# Fitting a helical minibinder to a DUF2237 domain-containing protein

A binding site made mostly of loops poses a mixed chemical problem. On the target, a DUF2237 domain-containing protein, charged side chains and exposed backbone groups lay beside aromatic and aliphatic patches. A binder had to cover the nonpolar surface while compensating polar groups for the water they lost.

Target sequence: MTERNVLGGELEPCGTDPLTGFYRDGCCSTGPEDRGSHTICAVVTAEFLEHQRSIGNDLSTPVEQYGFPGLKPGDRWCVTAVNWLRAHEDGAAAFVVLASTHERALDVVPLAALREHAVDVPPDPGSLG

Starting minibinder, 75 residues: QRERERLEQEFDRVRYEALIIISYISNYSFFAELITMHRARRIMRKFAGGDYRGAIREMRELRRLAREVLRRLEQ

Modelled complex:
Amino acid sequence: MTERNVLGGELEPCGTDPLTGFYRDGCCSTGPEDRGSHTICAVVTAEFLEHQRSIGNDLSTPVEQYGFPGLKPGDRWCVTAVNWLRAHEDGAAAFVVLASTHERALDVVPLAALREHAVDVPPDPGSLG
Amino acid sequence: QRERERLEQEFDRVRYEALIIISYISNYSFFAELITMHRARRIMRKFAGGDYRGAIREMRELRRLAREVLRRLEQ
């Protein structure tokens, strides 16, 4: 019943200030119609926001008439898996909250890549020794 | 009763199709996704409020607009 995160647990909320999610429910919930896969709970950085702006995906400019305040570094946002991957490939990946990242993100992004930028899980023991 | 069920099925179909396109838009332009999704949510509220045929018509119109927006963004 409850959607699952990439760790195999229950999907946790991503954020409500700003209110995020494809369905604007504060969770990186997804369904068959969510072809963009708004499944990665990112903690955005200045570098990530600039990267997204450079590819036409401006997340930092407010659009107040549609209730979007613009993201600032440190904000949580359910980003599309494809756009997170693009940032990762360009060395500009945002941090990730794995407990709040939907398991469907793994259809697009390897878990190892997500773990590399995780803020809520200790680094992979293999990579740290 | 049966008429309402048919209108619900038609709206669900058109909504689903429109949302698919809007979700693809999100790969190219957050601004375009924000605007189109905001309108989709408004139309969904209109349907829930009882204007079934109006909401279906508007969702079909949004689907066409979203398709055009996506085509331009893919250029």
């Amino acid at each position: 019943m409850t959607e699952r995160n990439v760790l195999g647990g229950e999907l946790e909320p991503c954020g409500t200030d700003p209110l995020t999610g494809f369905y604007r429910d504060g969770c990186c919930s997804t369904g068959p119609e969510d072809r963009g896969s708004h499944t990665i709970c990112a903690v955005v950085t200045a570098e990530f926001l600039e990267h997204q702006r450079s590819i036409g995906n401006d997340l930092s400019t407010p659009v107040e008439q549609y209730g979007f305040p613009g993201l600032k570094p440190g904000d949580r946002w359910c980003v599309t898996a494809v756009n997170w991957l693009r940032a990762h490939e360009d060395g500009a990946a945002a941090f990730v909250v794995l407990a709040s990242t939907h398991e469907r993100a793994l259809d697009v992004v390897p878990l190892a890549a997500l773990r590399e930028h995780a803020v809520d899980v200790p680094p992979d023991p293999g990579s740290l020794g | 009763q049966r008429e309402r069920e048919r209108l619900e099925q038609e709206f669900d179909r058109v909504r689903y199709e429109a949302l698919i396109i809007i979700s693809y838009i999100s790969n190219y332009s957050f601004f375009a996704e924000l605007i189109t999704m905001h309108r989709a949510r408004r139309i969904m509220r209109k349907f829930a409020g009882g204007d079934y045929r109006g909401a279906i018509r508007e969702m079909r119109e949004l689907r066409r607009l979203a398709r055009e927006v996506l085509r331009r963004l893919e250029q």

All structures and outcomes here were computed rather than measured, with each mutation judged from its predicted interface. Every candidate was built on the best design so far, the incumbent, and compared with it.

## Candidate 1: Ser23→Ala

The calculation strongly disfavored Ser23→Ala. In the binder's first helix, Ser23 had rested against target Phe22, Asp34 and Arg35, hydrogen bonding to Asp34 and to the backbone of Arg35 and Gly36. The alanine variant could not be placed reliably on the target. Since alanine is serine without its hydroxyl, the loss of those bonds was the likely cause.

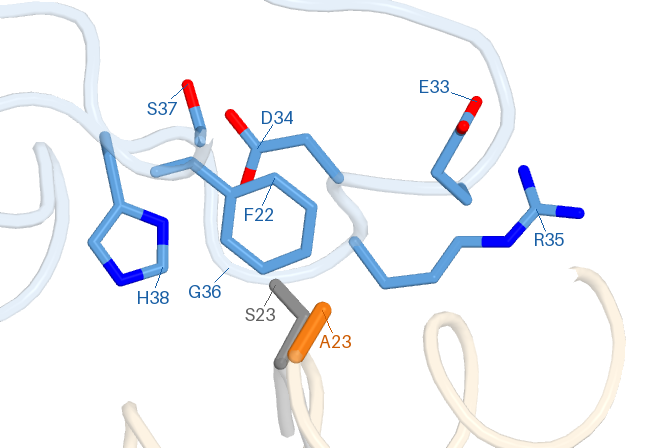
Ser23→Ala near target Phe22, Asp34, Arg35 and Gly36, with the old side chain gray, the new one orange and target residues blue. Each close-up shows one of several predicted models, with close polar atoms joined by dashes; the text goes by what most predictions agree on, which may be fewer bonds.

## Candidate 2: Ser23→Tyr

With Ser23→Tyr, the modelled interface deteriorated sharply, and the starting design remained the incumbent. Again no dependable binding arrangement emerged. Tyrosine has a hydroxyl, but carries it at the far end of a large ring, which probably could neither fit the space nor reproduce serine's short-range bonds.

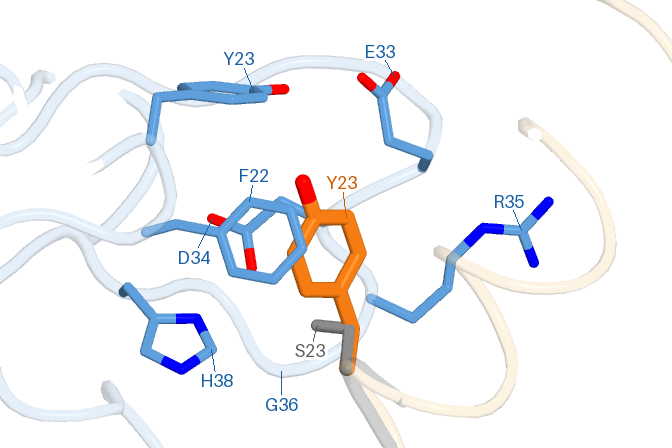
Ser23→Tyr laid onto the earlier design's pose, near target Phe22, Tyr23, Asp34 and Arg35.

## Candidate 3: Tyr16→Ser

Tyr16→Ser was favored by the calculation and was carried forward. In the first helix, tyrosine had lain against target Pro32 and Glu33. Serine gave up the proline contact, stayed against Glu33 and added a hydrogen bond to it, while binder Ser23 lost its packing against target Arg35. A less bulky residue may have sat more comfortably beside this acidic loop.

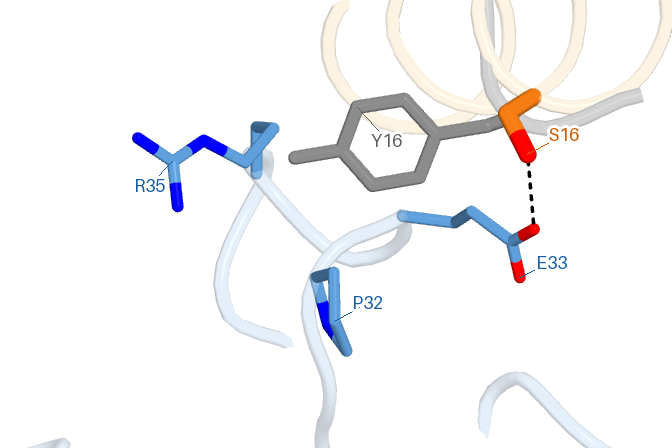
Tyr16→Ser beside target Pro32, Glu33 and Arg35.

## Candidate 4: Leu19→Glu

A large deterioration of the modelled interface followed Leu19→Glu. Both side chains reached from the first helix to target Glu33, but glutamate brought one negative charge close to another. Repulsion plausibly explained the result, which a new hydrogen bond between binder Tyr24 and target Arg35 did not offset. Leucine was retained.

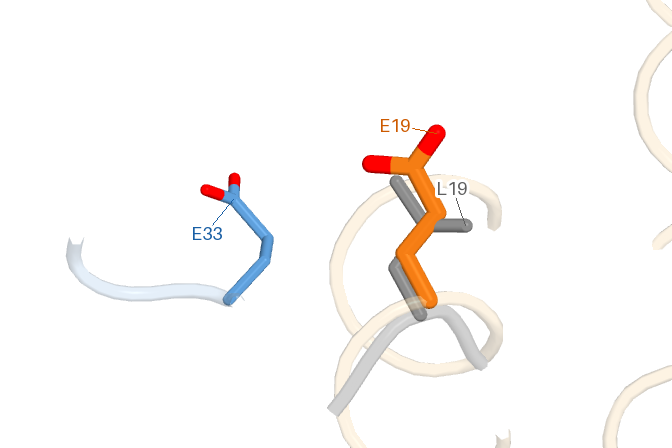
Leu19→Glu beside target Glu33.

## Candidate 5: Tyr28→Gln

The calculation disfavored Tyr28→Gln. At the end of the first helix, tyrosine had only grazed target Ile55 and Gly56, and glutamine grazed Gly56 alone. Elsewhere, binder Ser23 regained its packing against target Arg35, and binder Glu33 recovered a hydrogen bond to target His38 that the starting design had made. These contacts did not explain the decline.

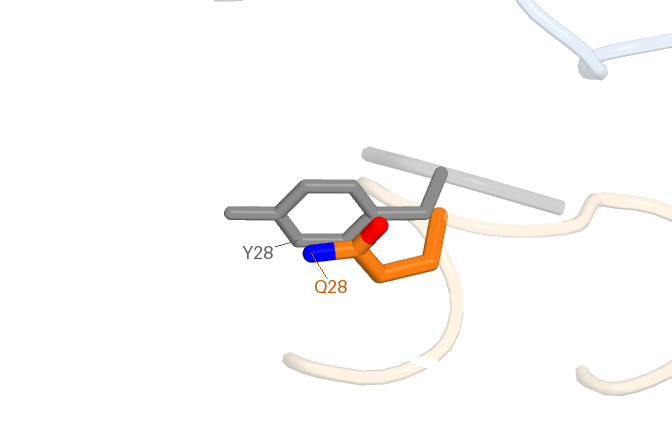
Tyr28→Gln, with no target residue close enough to be drawn.

## Candidate 6: Asn27→Ser

The modelled interface deteriorated with Asn27→Ser. Near the end of the first helix, asparagine had hydrogen bonded to target Thr80, while its backbone bonded to Asn83 and Arg86. Serine merely brushed target Val82 and Asn83, although binder Ser23 again settled against target Arg35. The shorter side chain probably lacked the reach to secure this end of the helix.

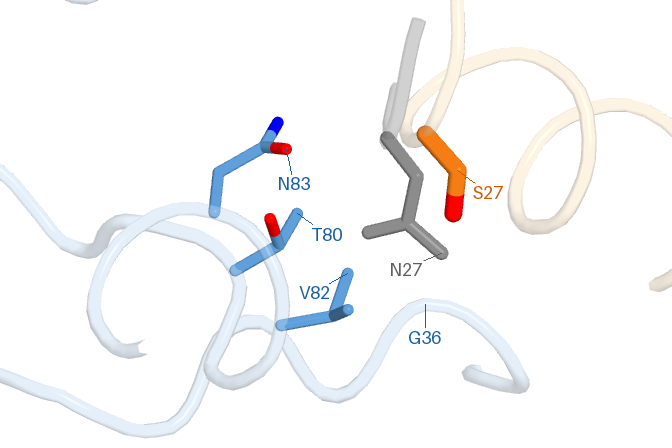
Asn27→Ser near target Gly36, Thr80, Val82 and Asn83.

## Candidate 7: Tyr28→Ala

Tyr28→Ala was disfavored by the calculation, so the incumbent still carried only Tyr16→Ser. Like glutamine, alanine kept a marginal contact with target Gly56, lost the one with Ile55, and came with renewed packing of binder Ser23 against target Arg35. The ring may have supported the binder's local structure, but the interface contacts offered no clear explanation.

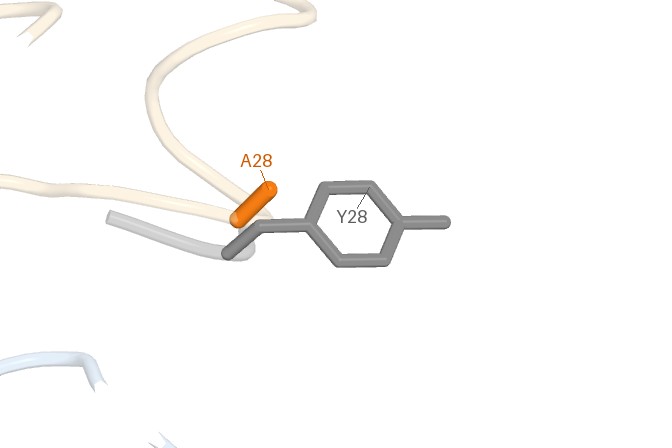
Tyr28→Ala, with no target residue near enough to appear.

## Candidate 8: Ser26→Gly

Ser26→Gly greatly improved the modelled interface, and this candidate became the incumbent. Serine, late in the first helix, had hydrogen bonded to target His38. With glycine, the backbone bonded to target Asn83, and binder Glu33 bonded to His38.

Removing the side chain may have relieved crowding or let the backbone adjust. Both bonds had also been present in the starting design, however, so they alone were unlikely to explain so large a gain.

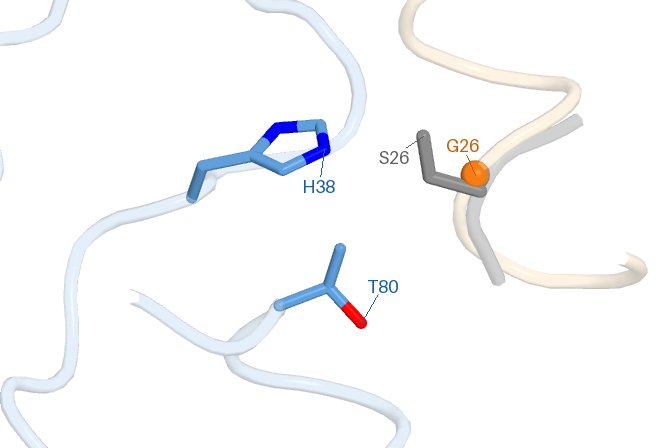
Ser26→Gly near target His38 and Thr80.

## Candidate 9: Tyr24→Leu

The calculation favored Tyr24→Leu, which joined Tyr16→Ser/Ser26→Gly in the incumbent. Old and new side chains both leaned from the first helix onto target Arg35, so no change of partner accounted for the gain. Leucine may have fitted the nonpolar stem of the arginine better, and it generally suits a helix better than tyrosine does.

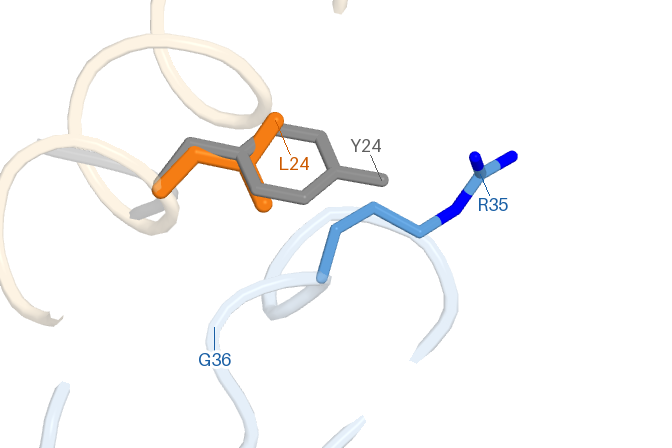
Tyr24→Leu beside target Arg35 and Gly36.

## Candidate 10: Ser16→Val

Ser16→Val left the modelled interface about as good as before and was not kept. Valine touched target Glu33 without serine's hydrogen bond. Nearby, the backbone of that glutamate gained bonds to binder Ser23 and to the backbone of binder Ile20, while Ser23 lost its bond to target Asp34. These exchanges may have roughly cancelled.

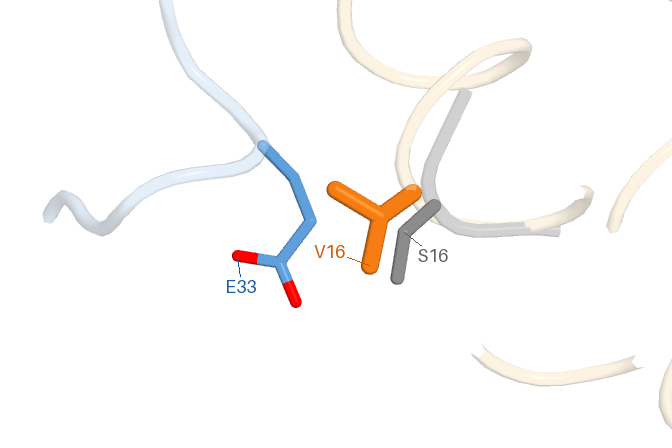
Ser16→Val beside target Glu33.

## Candidate 11: Ile35→Glu

The calculation was essentially indifferent to Ile35→Glu, and isoleucine stayed. In the second helix, either residue lay against target Tyr66, and in the variant binder Phe31 also reached that ring. Glutamate's methylene groups could plausibly maintain the contact while its charge remained in water. Unlike at position 19, its partner here was uncharged.

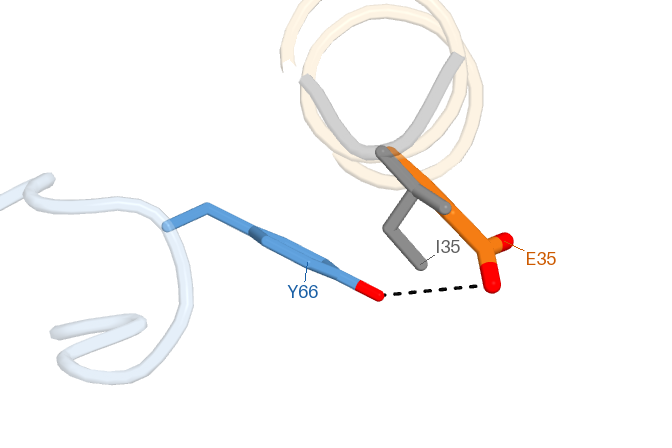
Ile35→Glu beside target Tyr66.

## Candidate 12: Ser16→Lys

Ser16→Lys was neither favored nor disfavored, leaving the incumbent in place. Lysine rested against target Glu33 but lost the hydrogen bond and formed no salt bridge, despite its opposite charge. Because serine, valine and lysine fared alike, the earlier gain at this position probably owed more to removing tyrosine than to adding a hydrogen bond.

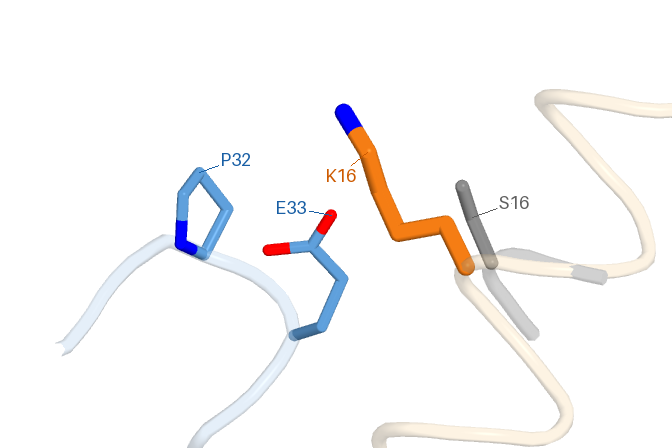
Ser16→Lys near target Pro32 and Glu33.

## Candidate 13: Asn27→Gln

With Asn27→Gln, the modelled interface held roughly level, and asparagine was retained. Glutamine preserved the bonds to target Thr80 and Asn83, bonded to the backbone of Gly36, and used its own backbone to bond to Arg86. It also fitted against Gly36, Thr80 and Val82, while binder Gly26 lost its bond to target Asn83. Set beside the serine result, this suggested that an amide long enough to reach Thr80 was the useful feature.

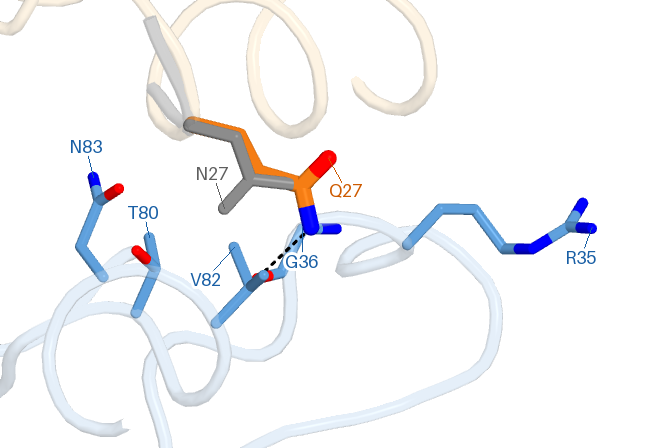
Asn27→Gln among target Gly36, Thr80, Val82 and Asn83.

## Candidate 14: Phe31→Val

Phe31→Val made little difference to the calculation and was set aside. Phenylalanine in the second helix had pressed against target Val63, whereas valine only skimmed Asp58 and Val63. The ring's contact therefore seemed to contribute little, a reminder that a residue can touch the target without being essential.

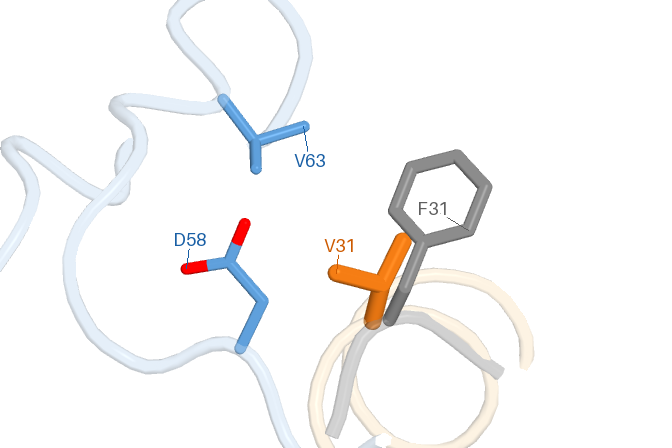
Phe31→Val near target Asp58 and Val63.

## Candidate 15: Met37→Gln

The modelled interface neither improved nor deteriorated appreciably with Met37→Gln, so methionine remained. Both side chains extended from the second helix to target Phe22, and glutamine added a hydrogen bond to that residue's backbone. The new bond may only have repaid the cost of taking an amide out of water.

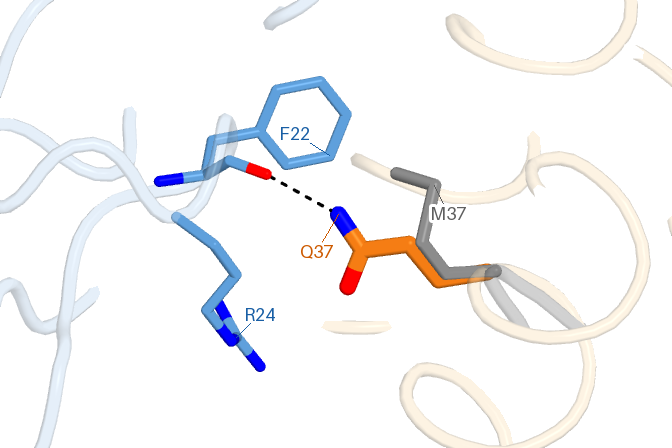
Met37→Gln near target Phe22 and Arg24.

## Candidate 16: Ser23→Asp

Ser23→Asp was heavily disfavored by the calculation. The incumbent's serine had nestled against target Phe22 and Asp34, bonding to Asp34 and the backbone of Arg35 and Gly36. No trustworthy complex was obtained with aspartate. Its carboxylate would probably have repelled Asp34 and could not have donated a hydrogen bond. Like alanine and tyrosine, it lacked a hydroxyl close to the backbone.

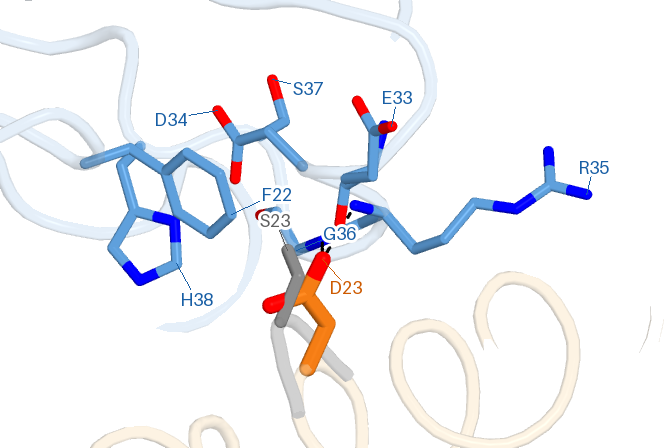
Ser23→Asp near target Phe22, Asp34, Arg35 and Gly36.

## The final design: Tyr16→Ser/Tyr24→Leu/Ser26→Gly

Candidate 9 was the best design overall. The calculation strongly favored it over the start, and its interface was predicted with confidence.

Final sequence: QRERERLEQEFDRVRSEALIIISLIGNYSFFAELITMHRARRIMRKFAGGDYRGAIREMRELRRLAREVLRRLEQ

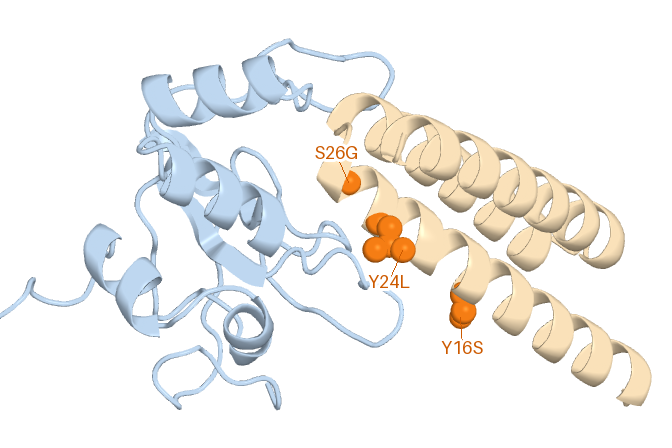
The whole final complex, with the target pale blue, the binder pale orange and the side chains that differ from the start as orange spheres.

## What the predictions favored

In the binder's first helix, the clearest preference was for serine at position 23, bonded into the target loop from Asp34 to Gly36. The predictions also favored glycine at 26, an amide at 27 that reached target Thr80, leucine at 24 against target Arg35 and, for unclear reasons, tyrosine at 28. Around target Glu33, binder Leu19 and Ile20 supplied nonpolar contact, Arg15 formed a salt bridge, and position 16 accepted serine, valine or lysine. Arg15 and Ile20 were never varied.

The second helix covered the hydrophobic surface. Binder Phe30 met target Leu59, Phe68 and Trp77, and binder Leu34 met target Val63, Tyr66 and Phe68, while binder Glu33 bonded to target His38. These three were also unvaried, so their importance rested on the modelled contacts alone. Positions 31, 35 and 37 each tolerated the one substitution tried.

The predictions argued against acidic residues at 19 or 23, where they faced target carboxylates, against tyrosine at 16 or 24, and against serine at 26 or 27. Above all, they favored keeping the small hydroxyl side chain at position 23.